The starting design is an 80-residue helical minibinder aimed at a single-stranded DNA-binding protein from Cytophagales. All the structures and binding outcomes here come from computation, and none has been measured.

Target sequence: MAGVNKVILVGNLGADPEVKHLEGDKVVANLRLATTEAYKDKMGNRVENTEWHDLELWDGQARIAEQYLKKGSQLFVEGKIKSDTWQDEQGNNRKRMKIRVLSFTMLGGRPDNAGGAPQGGGYNQQTAKAAAPSAVSEGPEEEDDLPF

Starting binder: SYEFERRIRREVERVAREYDRRGDYEKAEILRNAFEYNWDMFLKFAREAGGDEEEIERLKRQFIRHMSRIIRHFREELNQ

The binder lays its second and third helices against the target. From helix 2, A34, Y37 and N38 meet the target's M106 to G108, where a strand runs out into a loop. From helix 3, I70 and H73 rest on a strand surface formed by target I8, F76 and T105, while binder R69 pairs with target E78. Both helices gather around the target's tail, which ends in F148, and binder R65 forms salt bridges with the tail's E143 and D144.

## N38->S

Would dropping N38->S from the panel mean missing a better binder? No, predicted binding declines sharply. In helix 2, N38 hydrogen-bonds to the backbone of target M106, whereas serine only grazes target T105 and F148. The binder shifts, and its A34 loses a backbone hydrogen bond to target L107. Serine is probably too short to stand in for the amide.

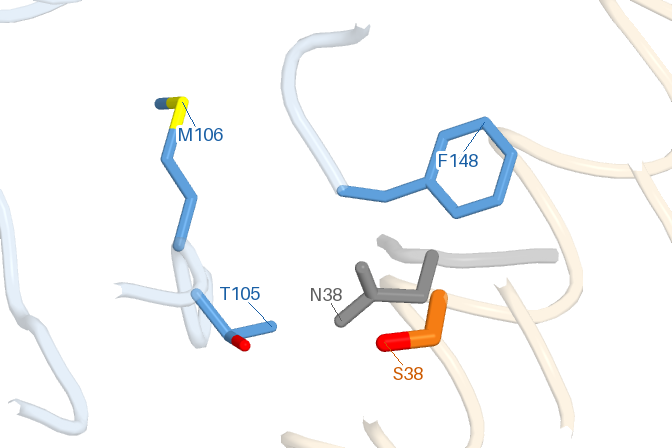
N38->S, with the old side chain in gray, the new one in orange, and target T105, M106 and F148 in blue. Only one of the repeated predictions is pictured each time, with dashes for its possible hydrogen bonds; a bond that most other predictions lack is treated as absent in the text.

## Y37->F

Should Y37->F be considered a downgrade from the starting design? No, it is a predicted upgrade, and the edit is carried forward. This helix 2 ring still lies against target M106 and G108, though no longer against L107. Only a hydroxyl has been removed, so the site may prefer a wholly nonpolar ring, but the contacts alone don't explain the gain.

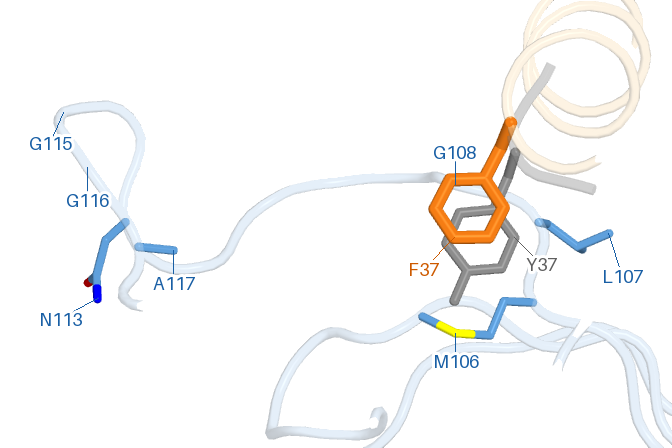
Y37->F beside target M106, L107, G108 and nearby residues.

## H73->M

Is the H73->M mutant going to bind the target worse? Yes, it is predicted to be far worse. Histidine in helix 3 sits against target I8 and F76, and with methionine the binder cannot be placed reliably. A flat ring may suit this strand surface better than a flexible chain does.

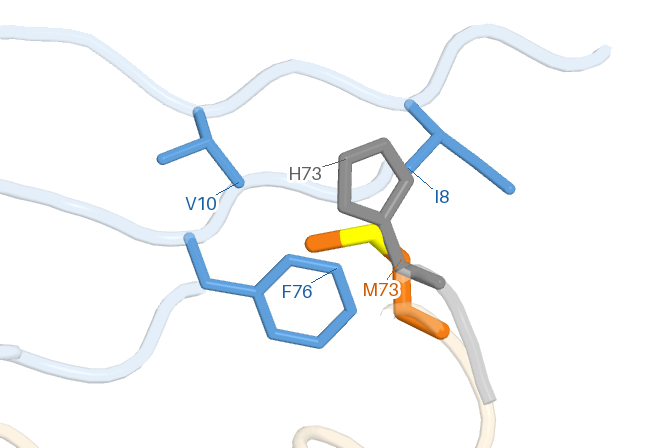
H73->M with target I8, V10 and F76.

## L59->V

Is L59->V harmful or helpful? Neither, by the prediction, so leucine stays. L59 reaches from helix 3 to target F148, while the shorter valine makes no lasting contact. That touch seems dispensable, perhaps because other binder side chains also surround the target's ring.

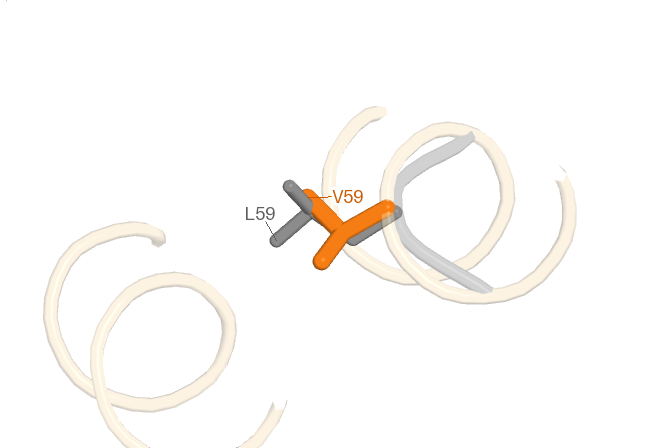
L59->V, with the old binder laid onto the new pose and no target residue near enough to draw.

## A34->L

If we set A34->L aside, do we miss a better binder? No, modelled binding falls steeply. A34 in helix 2 nestles against target L107, close enough for their backbones to hydrogen-bond. The leucine mutant has no dependable docked arrangement, which suggests there is too little room for a large, branched side chain.

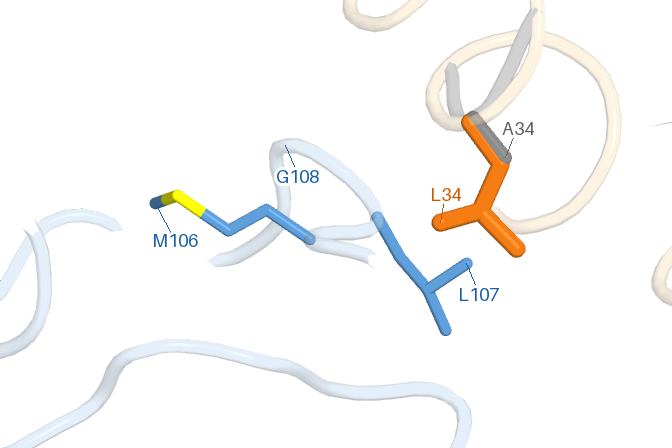
A34->L laid onto the earlier pose, with target M106, L107 and G108.

## F37->W

Is F37->W a step down from the best design so far? Yes, a large predicted step down. Tryptophan keeps the contacts with target M106 and G108 and adds F148. However, the binder moves, separating its L59 from target F148 and its R65 from target D144. The double ring may fit only by disturbing the rest of the interface.

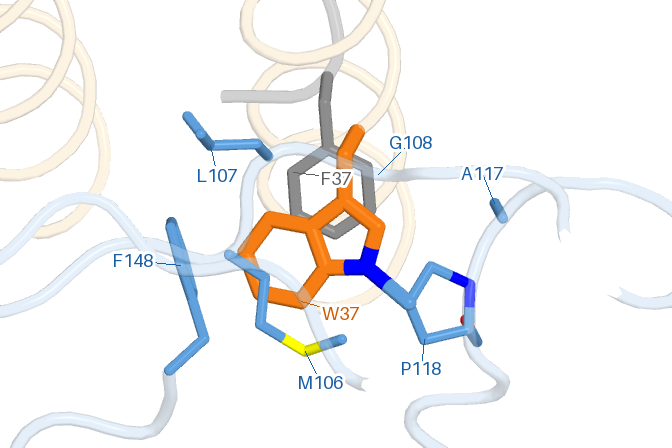
F37->W among target M106, L107, G108, A117, P118 and F148.

## I30->V

Will the I30->V mutant bind less well? Yes, it is expected to. Isoleucine in helix 2 leans on Q74 in a target strand, but valine merely brushes target Q74 and L107, and the binder changes position. Isoleucine's extra carbon probably supplies the reach needed for snug packing.

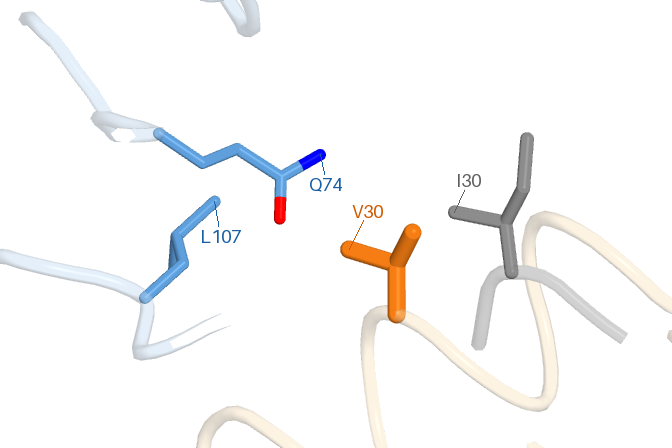
I30->V with target Q74 and L107.

## H73->W

Does H73->W hurt or help? It hurts predicted binding. Tryptophan covers target I8 and F76, as histidine does, and extends to V10. Yet the binder resettles, and its R65 loses the salt bridge to target D144. The setback is milder than with methionine, consistent with a site that favors a ring, preferably a compact one.

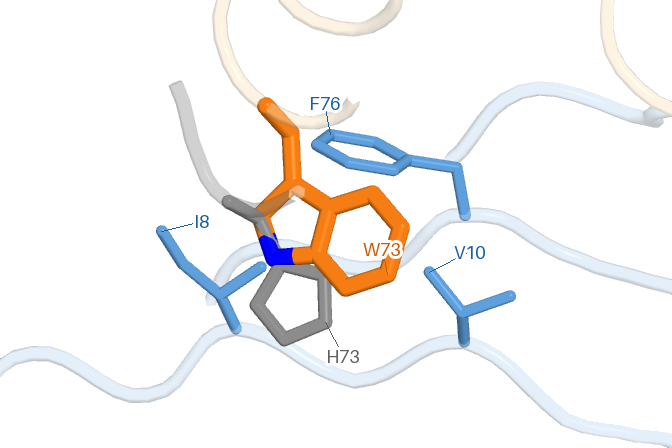
H73->W with target I8, V10 and F76.

## K44->G

Would leaving out K44->G cost us a better binder? No, computed binding is about the same, and the edit is not kept. The helix 2 lysine only skims target Y123, and glycine has no steady partner. Elsewhere, binder M41 picks up target P147 and binder L59 picks up target L146. The lysine apparently contributes little to the interface.

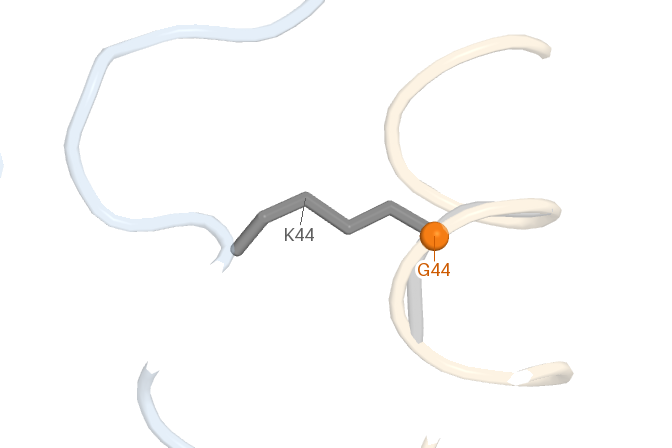
K44->G, with the old binder laid onto the new pose and no target residue in drawing range.

## N38->L

Does N38->L count as a downgrade? Yes, a severe one in the prediction, with no trustworthy pose. Leucine is roughly asparagine's size, but its side chain cannot hydrogen-bond to the backbone of target M106. Together with the serine mutant, this suggests that the position needs both polarity and reach.

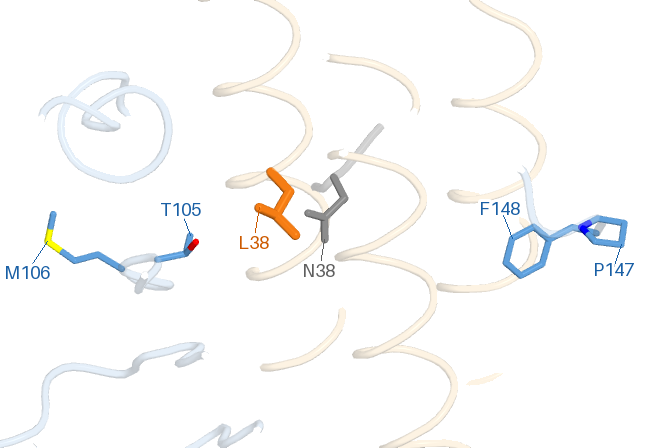
N38->L with target T105, M106, P147 and F148.

## F42->I

Is F42->I going to weaken binding? Yes, the predicted loss is large. In the best design so far, F42 in helix 2 meets target F148, while the isoleucine mutant's placement is uncertain. Both side chains are hydrophobic, so ring-against-ring packing may be what matters, though an effect on the binder's own fold is also possible.

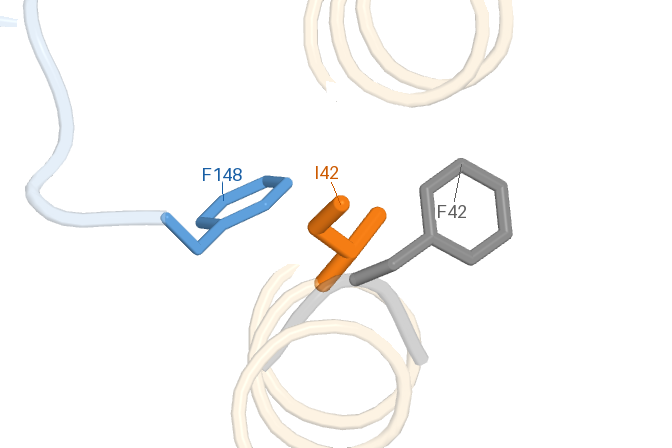
F42->I laid onto the earlier pose, with target F148.

## I64->E

Is I64->E helpful or harmful? Neither, as modelled, and isoleucine remains. Neither residue holds a contact with the target from this helix 3 position, although binder M41 gains one with target P147. The new charge is probably tolerated because it lies outside the interface.

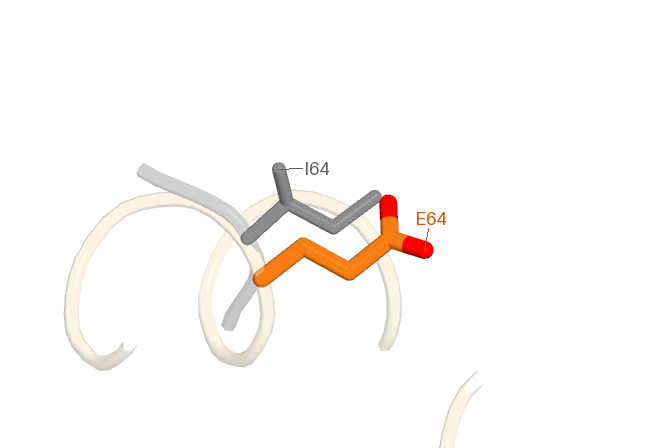
I64->E, with no target residue close enough to show.

## M41->Y

Would passing over M41->Y mean losing a better binder? No, expected binding drops a long way. Methionine in helix 2 lies against target F148, and tyrosine leaves the complex without a convincing arrangement. A flexible chain can mold itself around the target's tail, where a broad, rigid ring may crowd it.

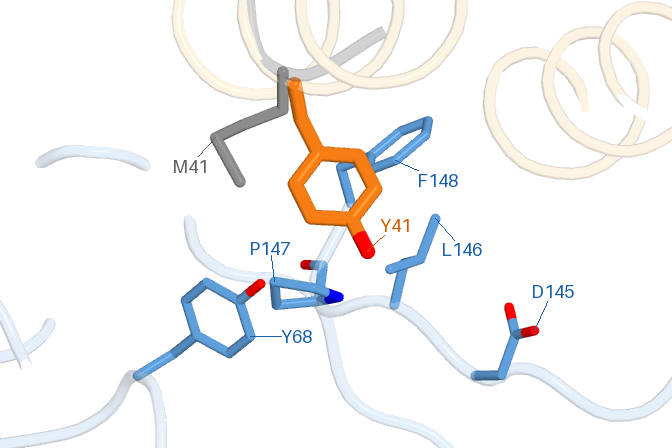
M41->Y laid onto the earlier pose, with target Y68 and D145 through F148.

## I70->R

Should we regard I70->R as a downgrade? Yes, it is computed to be a major one. From helix 3, I70 fits against target F76, T105 and L107, and no reliable pose emerges with arginine. Burying a long, charged side chain in this mostly nonpolar patch is likely to be costly.

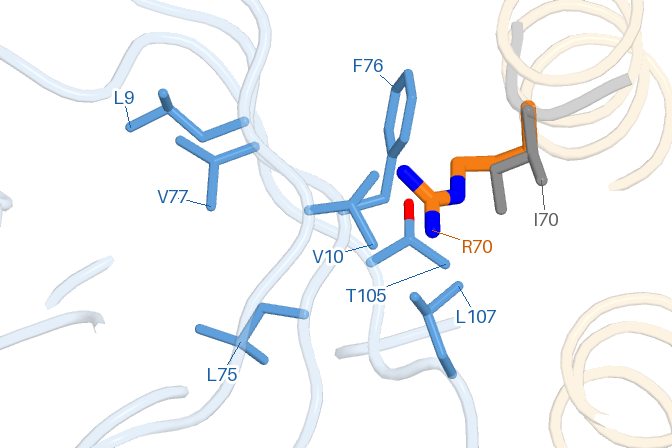
I70->R laid onto the earlier pose, with target residues including F76, T105 and L107.

## F45->Y

Will the F45->Y mutant bind worse? No, it is predicted to bind about equally, so phenylalanine stays. The helix 2 ring still touches target F148 and now hydrogen-bonds to target Y68. The pose moves, with binder M41 gaining target A117 and binder L59 losing target F148. These gains and losses may simply cancel.

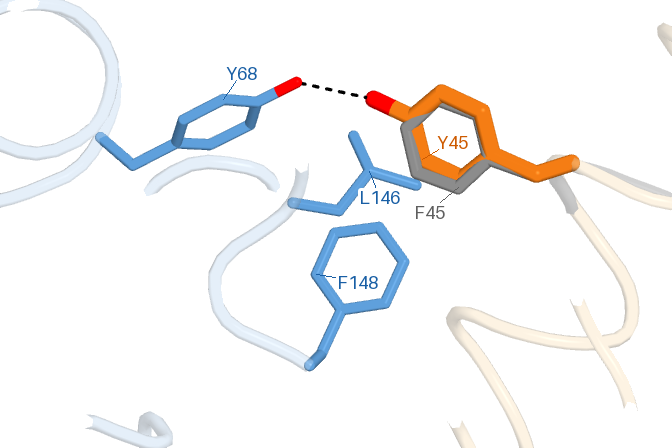
F45->Y with target Y68, L146 and F148, the old binder laid onto the new pose.

## H66->Y

Does H66->Y do harm or good? Considerable harm, according to the prediction. H66 in helix 3 presses against target T105 and hydrogen-bonds to T105, D144 and the backbone of F148. With tyrosine, the binder finds no well-defined seat. The longer side chain, lacking histidine's ring nitrogens, probably cannot reproduce this link between strand and tail.

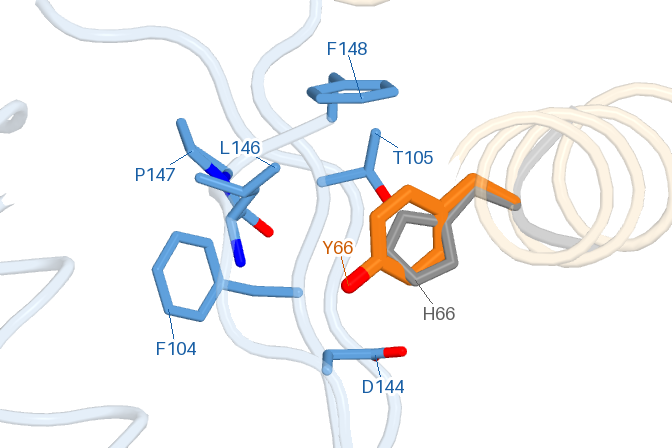
H66->Y laid onto the earlier pose, with target residues including F104, T105, D144 and F148.

## I70->V

Would dropping I70->V mean missing a better binder? Yes, it is predicted to bind better, and it joins Y37->F in the best design so far. Valine keeps isoleucine's contacts with target F76, T105 and L107. The binder shifts, and its H66 gains a hydrogen bond to the backbone of target F104. A smaller side chain that is still nonpolar may let helix 3 settle more comfortably on the strands.

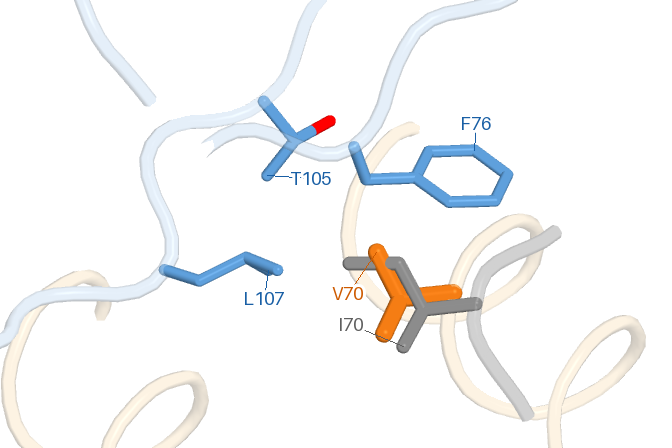
I70->V with target F76, T105 and L107.

## N33->W

Is N33->W a step backward? Yes, a big one in modelled binding. N33 in helix 2 makes only glancing contact with target L107, yet the tryptophan mutant cannot be docked with confidence. So faint a contact hardly explains the loss, and the likelier cause is bulk crowding the target's loop.

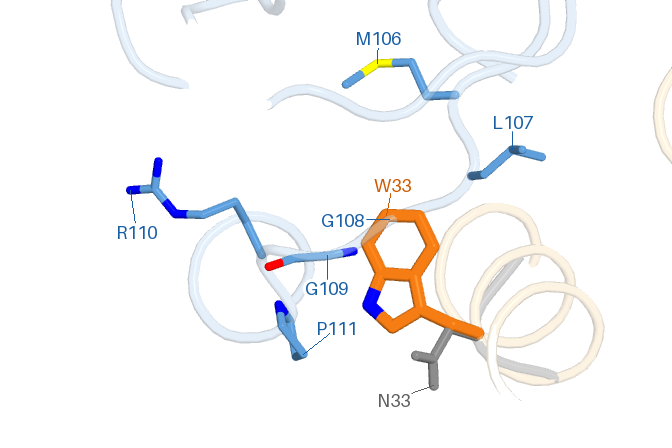
N33->W laid onto the earlier pose, with target M106 through P111.

## A34->G

Is A34->G harmful or helpful? Apparently neither, as predicted binding is about level, and alanine is retained. The pose shifts, and the packing and backbone hydrogen bond with target L107 fade to a light touch. Set beside the leucine mutant, this suggests that being small matters more here than either contact.

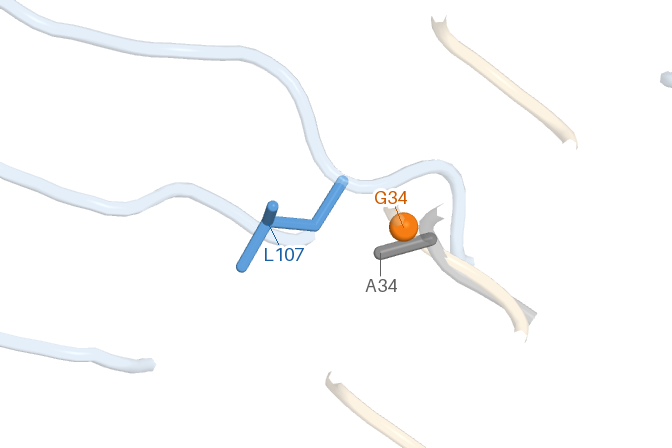
A34->G beside target L107.

## The final design and what the target wants

The best design overall carries Y37->F + I70->V. It is predicted to bind far better than the starting design, with a confidently modelled interface.

Final binder: SYEFERRIRREVERVAREYDRRGDYEKAEILRNAFEFNWDMFLKFAREAGGDEEEIERLKRQFIRHMSRVIRHFREELNQ

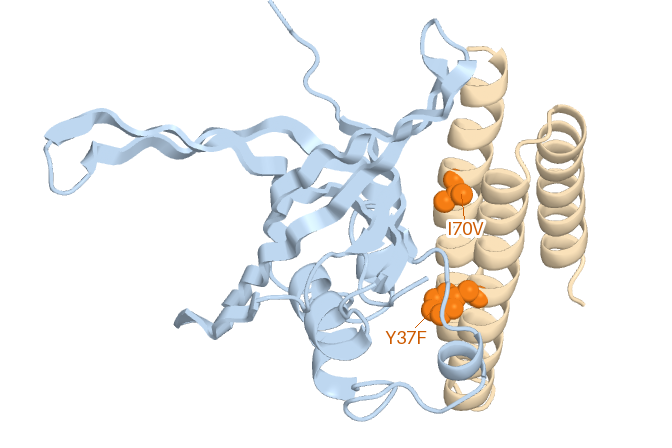
The final complex, with the target in pale blue, the binder in pale orange, and the side chains from Y37->F + I70->V as orange spheres.

Along the target's M106 to G108 stretch, the predictions favor phenylalanine at binder position 37, asparagine at 38 to bond with the target's backbone, and a small residue at 34. Nearby, isoleucine at 30 does better than valine against target Q74.

On the strands, they favor a compact nonpolar side chain at binder position 70, with valine the best of those tried, and histidine at both 66 and 73. The first histidine supplies hydrogen bonds, and the second lays a small ring on target I8 and F76.

Around target F148, they favor the binder's flexible M41 and aromatic F42, with either phenylalanine or tyrosine at 45. Binder R58, R65 and R69 pair with target D145, D144 and E78 respectively, though no mutant tests them directly. Binder positions 44, 59 and 64 tolerate the edits tried without benefiting from them.

The predictions argue against added bulk at binder positions 33, 34, 37, 41, 66 and 73, against arginine at 70, and against giving up the amide at 38 or the rings at 42 and 73. On this target they favor a close fit over a larger side chain, even one that touches more of the surface.